The target was a YbgC/YbaW family acyl-CoA thioesterase from Planctomycetota, possibly a single domain of it, and the starting binder was a 118-residue nanobody. All structures and binding effects described here were computed, and none is an experimental finding.

Target sequence: MTVAKHETSVRVRYAETDRMGIVYHGNYFQYFEIGRTEAMRSLGATYRALEERGFALAVVECAANFRAAAKYDDELRIVTIPAPAGRVRLRFDYEIWRGEKLLCEGFTVLACLREGKPVELPPEIRAMIGTA

Starting nanobody: QVQLQESGGGLVQAGGSLRLSCAASGSSSRINLMGWYRQAPGKEREFVAAILSNGRTGYADSVKGRFTISRDNAKNTVYLQMNSLKPEDTAVYYCAVTLANDAGTEYWGQGTQVTVSS

In silico complex, binder last:
């Protein structure tokens, strides 16, 4: 199993925090989406290109462990690792760092759909996750 | 218009090797995805292997460890090295590509016959 690893950075915005300036836990799934989208772009399998070919990726499972709080104006590194999760599914693992501190880790599992029905992962996704 | 020219098919005994080539021409934009598919008589076309412009590859489970896909970006050519061939690998092999600027359009070759005898 070949593991690709992608990093991107985001700056925490005020709208992402509660009144104490701490990122609301639900917003971490938006950070996961940013990481996933940029990982796919970097690896040559953009969401836009898949949709042009008639495919959609739908999240069917997700989870997060929150280890430490992020605050307004923190610079976060989102580490995203794609992996296979079967014939019609793929998994992304995420880590969110501030400097050397791990703030959050989690995953999403997505199903590949065409016309609303699960289908085998298309070739660009198979290449992206490096199943060789 | 993108034209694809496959070559390298033929008859080989089980355990043997073949190398398929597919050269793409006529493209004004970058080719992102290049791949091989196959179709045996009476069966649906199935994925064999794919390679992205960044060199990442993916394989069908049935060919992992026996087949190797590669590409020469300067020549817009994709190769499929097929080793340890089995009679079950007998099929017409098709080359397919998509462009970086329009992934919704797939270009397909005419196919090349691979026959593996026992």
């Amino acid at each position: 199993m070949t593991v690709a690893k992608h990093e991107t950075s985001v700056r925490v915005r005020y709208a992402e925090t509660d009144r104490m300036g701490i990122v609301y836990h639900g917003n971490y799934f938006q950070y996961f989406e940013i990481g996933r989208t940029e990982a796919m772009r970097s690896l040559g399998a953009t969401y836009r290109a898949l949709e042009e070919r008639g495919f959609a990726l739908a999240v069917v499972e997700c989870a997060a462990n929150f280890r430490a709080a992020a605050k307004y104006d923190d610079e976060l590194r989102i580490v995203t690792i794609p992996a296979p999760a079967g014939r019609v599914r793929l998994r992304f693992d995420y880590e969110i760092w501030r400097g050397e501190k791990l703030l959050c880790e989690g995953f999403t599992v997505l199903a590949c759909l065409r016309e609303g029905k699960p289908v085998e992962l298309p070739p660009e996704i198979r290449a992206m996750i490096g199943t060789a | 218009q993108v034209q694809l020219q496959e070559s390298g098919g033929g008859l080989v005994q089980a355990g043997g090797s073949l190398r398929l080539s597919c050269a793409a021409s006529g493209s004004s934009s970058r080719i992102n995805l290049m791949g091989w598919y196959r179709q045996a008589p009476g069966k649906e076309r199935e994925f064999v292997a794919a390679i992205l412009s960044n060199g990442r590859t993916g394989y069908a489970d049935s060919v992992k460890g026996r087949f190797t896909i590669s590409r020469d970006n300067a020549k817009n050519t994709v190769y499929l090295q097929m080793n340890s061939l089995k009679p079950e690998d007998t099929a017409v092999y098709y080359c397919a590509v998509t462009l970086a600027n329009d992934a919704g359009t797939e270009y397909w070759g005419q196919g090349t016959q691979v026959t593996v005898s026992s």

With each chain numbered sequentially, the nanobody lay across two helical stretches of the target. Its Leu33, Tyr37, Phe47 and Ala50 gathered around target Pro123. CDR2 hydrogen-bonded to the target backbone at Leu43, Ala127 and Met128, while CDR3 met target Ala49, Glu52 and Arg53. This design was the first baseline, the best so far against which each trial was judged.

The first trial, Thr98Val, changed a CDR3 residue that only grazed target Arg53. The variant was predicted to perform far worse than the baseline. It had no reliable pose, and the faint original contact did not explain so large an effect.

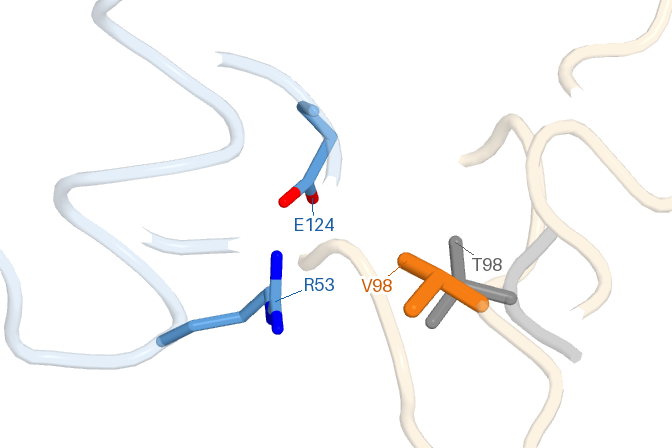
Thr98Val near target Arg53 and Glu124, with the old side chain gray, the new one orange and target residues blue. These views use one predicted model apiece and draw its polar contacts as dashes; the discussion ignores those that don't recur across predictions.

Next, Asn32Tyr/Thr98Val paired that mutation with one in CDR1, where Asn32 hydrogen-bonded to the backbone of target Gly44. With both, the target was expected to be held far more weakly. The complex could not be modelled with confidence, and since Thr98Val alone had done likewise, little was learned about tyrosine.

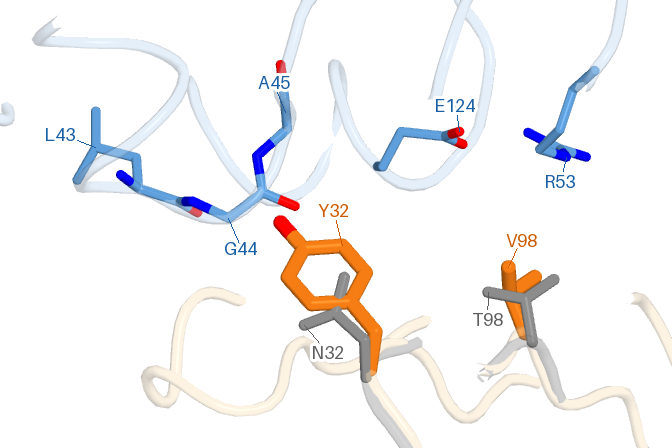
Asn32Tyr/Thr98Val laid onto the earlier pose, near target Gly44, Ala45, Arg53 and Glu124.

Asn54Gly removed a CDR2 side chain at a position that hydrogen-bonded to the backbone of target Leu43. It made the modelled binder much less sticky. No dependable pose emerged, perhaps because glycine gave up the polar amide and loosened the loop.

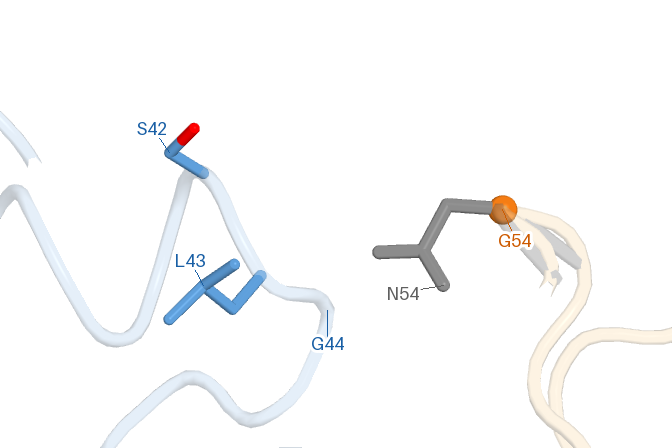
Asn54Gly laid onto the earlier pose, beside target Ser42, Leu43 and Gly44.

Ala103Gly altered a CDR3 residue that packed against target Ala49 and Arg53 and bonded through its backbone to Glu52. The prediction fell far below the baseline. The placement became uncertain, suggesting that alanine's methyl group supplied useful packing or backbone restraint.

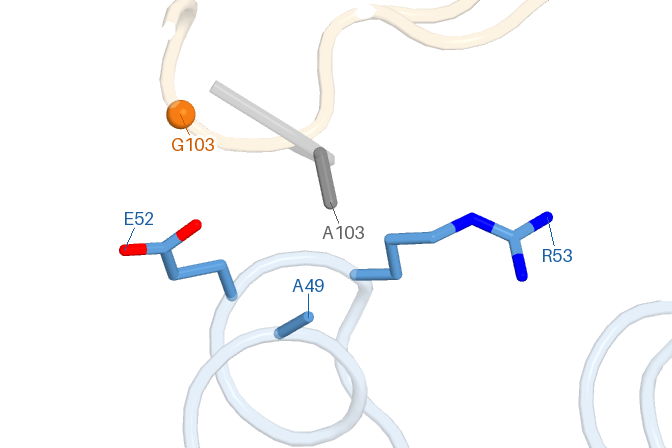
Ala103Gly laid onto the earlier pose, facing target Ala49, Glu52 and Arg53.

Asn54Trp put a large aromatic ring in place of the asparagine bonded to target Leu43. The expected hold was far weaker, with no convincing pose. As both glycine and tryptophan had fared badly, the site probably favored a compact polar side chain able to meet the target backbone.

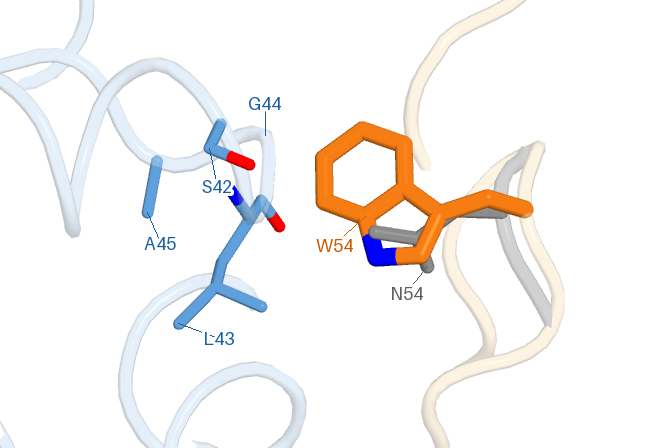
Asn54Trp laid onto the earlier pose, beside target Ser42 through Ala45.

Thr57Ala/Tyr59His changed two CDR2 residues. Thr57 brushed target Arg126, Ala127, Gly130 and Thr131, and Tyr59 rested on Ala132. The pair made the binder stickier in the prediction and became the baseline. Ala57 kept the same light contacts, His59 had no consistent partner, and binder Arg56 gained packing on target Ala4. The binder also lost Tyr37's contact with Pro123 and the hydrogen bonds from Arg56 to Ala127 and Ala103 to Glu52. Smaller side chains may have eased the fit, but the contacts did not explain the gain, and neither mutation could be credited alone.

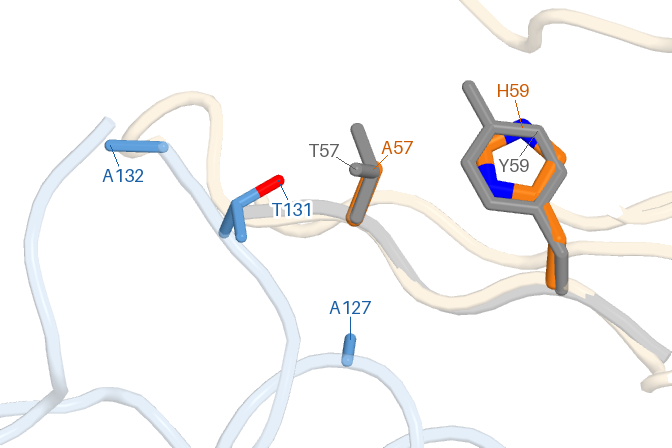
Thr57Ala/Tyr59His near target Ala127, Thr131 and Ala132.

Ala103Leu enlarged the residue that now packed on target Ala49. This variant was computed to perform far worse and could not be placed reliably. Taken with the glycine result, this suggested a snug spot against the helix, with use for a methyl group but little room for more.

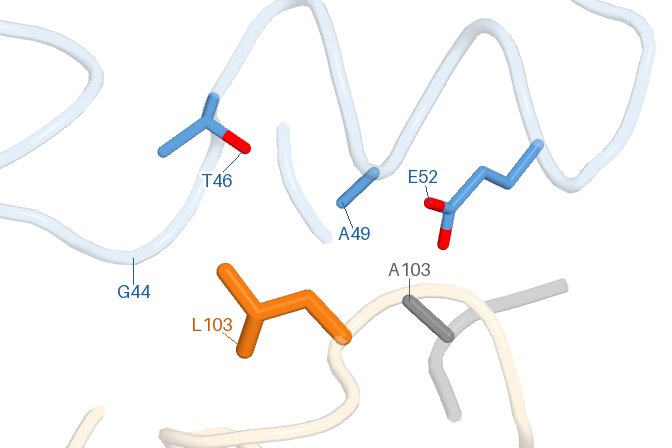
Ala103Leu near target Gly44, Thr46, Ala49 and Glu52.

Leu33Phe/Ala57Thr replaced the CDR1 leucine lying on target Pro123 and Glu124, and restored threonine where Ala57 skimmed the target's C-terminal stretch. A far weaker hold was predicted, and no trustworthy pose was found. Phenylalanine may have crowded the proline, although the return of threonine could also have contributed.

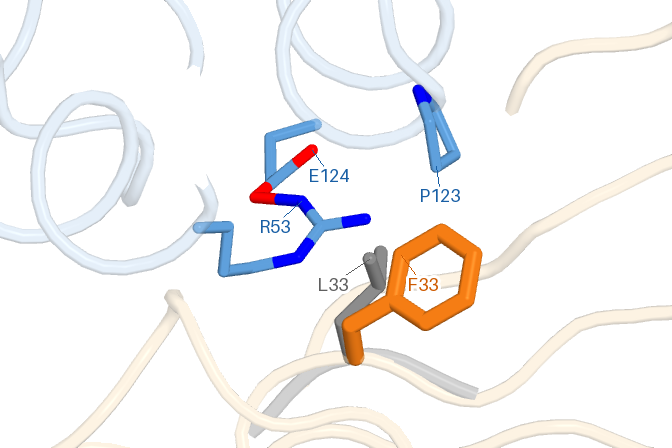
Leu33Phe from the double variant, laid onto the earlier pose near target Arg53, Pro123 and Glu124.

Thr98Val was then tried on the current baseline, where Thr98 had no lasting target contact. The modelled binder was about as sticky as before, so the baseline stayed. Val98 packed on target Arg53, but binder Asn54 lost its bond to Leu43 and Ala103 its packing on Ala49, possibly cancelling the benefit. The contrast with the first trial showed how much a mutation's effect could depend on the surrounding sequence.

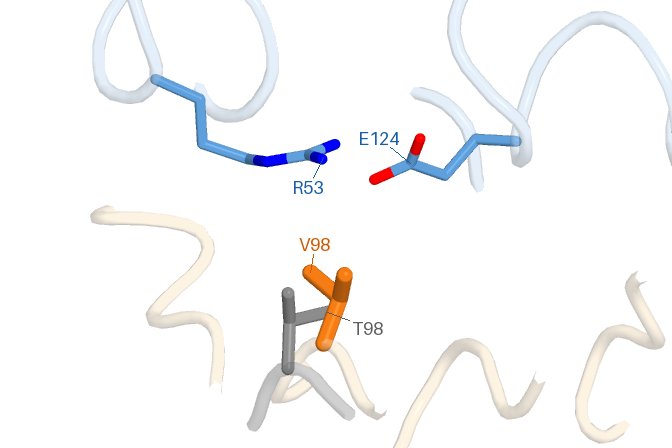
Thr98Val near target Arg53 and Glu124.

Arg56Asn/Glu106Tyr removed two binder charges. Arg56 packed on target Ala4 and hydrogen-bonded to the Met128 backbone, while Glu106 formed a salt bridge with target Arg53. The variant was predicted to perform worse than the baseline, and its pose was uncertain. Asparagine lacks arginine's reach and tyrosine lacks glutamate's charge, so either loss could have mattered.

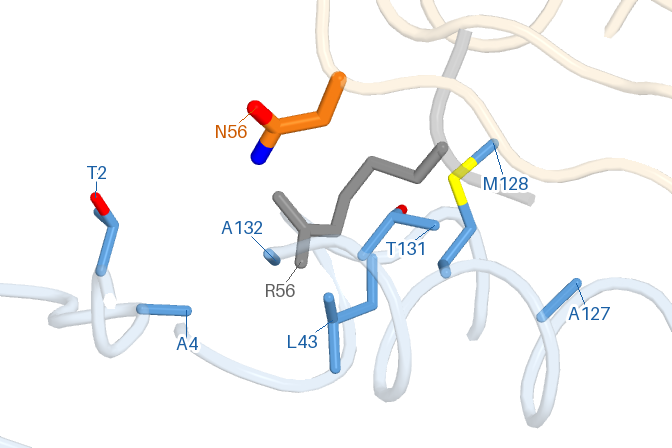
Arg56Asn from the double variant, near target Ala4, Leu43, Ala127, Met128 and Ala132.

Ala57Glu introduced an acid where alanine lightly touched target Arg126, Ala127, Gly130 and Thr131. The target was expected to be held far more weakly, and no pose was well supported. Despite the nearby arginine, a longer, charged side chain was probably hard to accommodate so close to the target backbone.

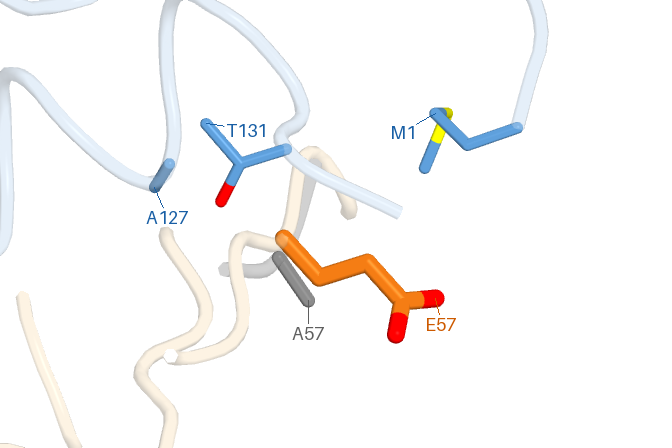
Ala57Glu near target Met1, Ala127 and Thr131.

Arg56Glu/Gly58Arg reversed the charge of the residue contacting target Ala4 and Met128, and added bulk where Gly58 grazed Arg126 and Ala127. The modelled binder became far less sticky and had no credible placement. Glutamate could not donate arginine's hydrogen bond, and Arg58 may have been repelled by target Arg126, but these effects were not separated.

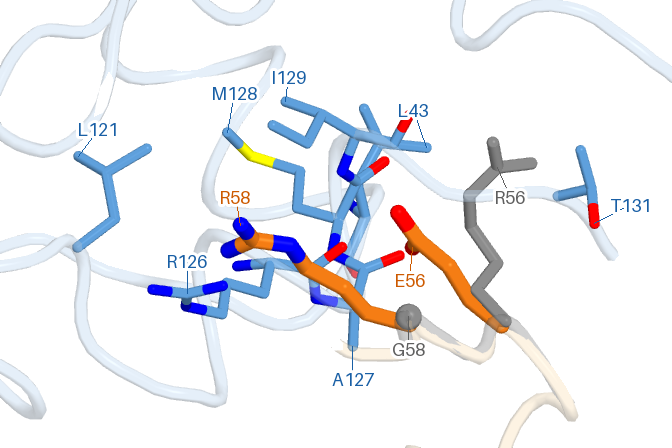
Arg56Glu/Gly58Arg laid onto the earlier pose, near target Leu43, Arg126, Ala127, Met128 and Thr131.

Thr98Val/Gly104Ser changed two CDR3 residues: Thr98, which had no stable partner, and Gly104, which brushed target Glu52 and Arg53. The variant was predicted to outperform the baseline and replaced it. Val98 packed on Arg53, Ser104 remained peripheral, and binder Ala103 regained its backbone bond to Glu52. Valine alone had been neutral on this baseline, so serine apparently made the difference, perhaps by steadying the loop. Whether it needed valine was untested.

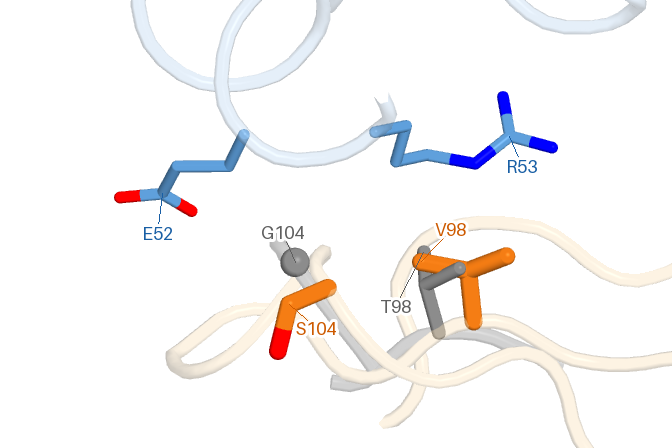
Thr98Val/Gly104Ser beside target Glu52 and Arg53.

Asn32Tyr was next made alone, at a point when Asn32 only skimmed target Gly44. The computed hold tightened, and the mutation was carried forward. Tyr32 packed against target Ala45, Ala49 and Glu124, its broad ring plausibly bridging the two helical stretches. Binder Leu52 gained packing on Glu124 and Met128, and Ala103 on Glu52, while Arg56 left Ala4.

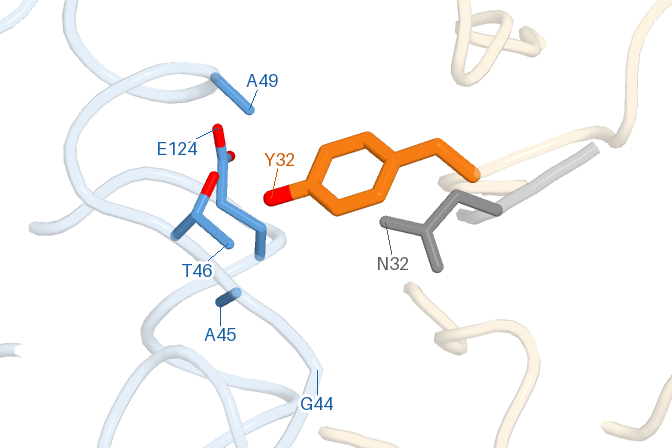
Asn32Tyr among target Gly44, Ala45, Thr46, Ala49 and Glu124.

Ala100Glu added a charge at a CDR3 position with no persistent target contact. It made the binder stickier in the prediction and was kept. Glu100 had no steady partner either, so direct contacts offered no explanation.

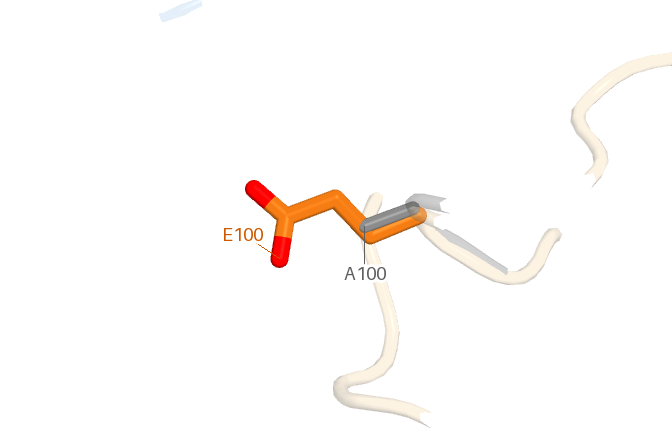
Ala100Glu, with no target residue close enough to be drawn.

The best design overall carried Asn32Tyr/Thr57Ala/Tyr59His/Thr98Val/Ala100Glu/Gly104Ser. It was predicted to bind far better than the start, although its modelled interface was only moderately certain.

Final nanobody: QVQLQESGGGLVQAGGSLRLSCAASGSSSRIYLMGWYRQAPGKEREFVAAILSNGRAGHADSVKGRFTISRDNAKNTVYLQMNSLKPEDTAVYYCAVVLENDASTEYWGQGTQVTVSS

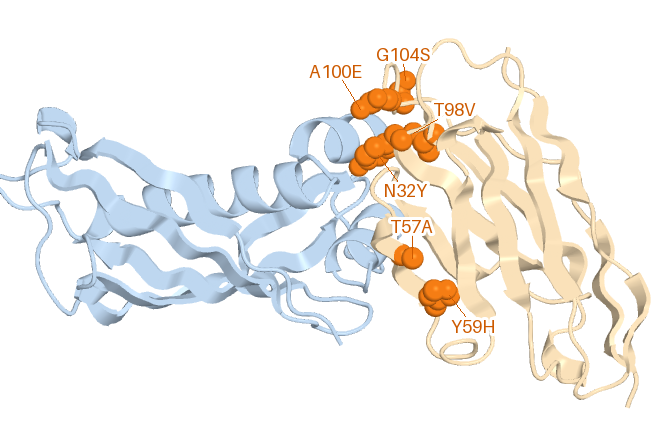
The final complex, with the target pale blue, the binder pale orange and the mutated side chains as orange spheres.

For this target, the predictions favored nonpolar packing framed by hydrogen bonds to the target backbone. Binder Leu33, Phe47 and Ala50 covered target Pro123, Leu52 lay against Ala127 and Met128, and an aromatic Tyr32 spanned Ala45, Ala49 and Glu124. CDR2 was best served by compact, polar Asn54 at target Leu43, long Arg56 bonding to Met128 and Gly130, and small Ala57, whose backbone bonded to that of Thr131. In CDR3, the favored arrangement fitted Ala103 against target Ala49, Glu52 and Arg53, with Ser104 next to it and nonpolar Val98 and acidic Glu106 both engaging Arg53.

The predictions argued against glycine or bulky residues at binder positions 54 and 103, and against glutamate at 57. Enlarging Leu33 or Gly58 and replacing Arg56 or Glu106 also looked unfavorable, though that evidence came only from paired mutations.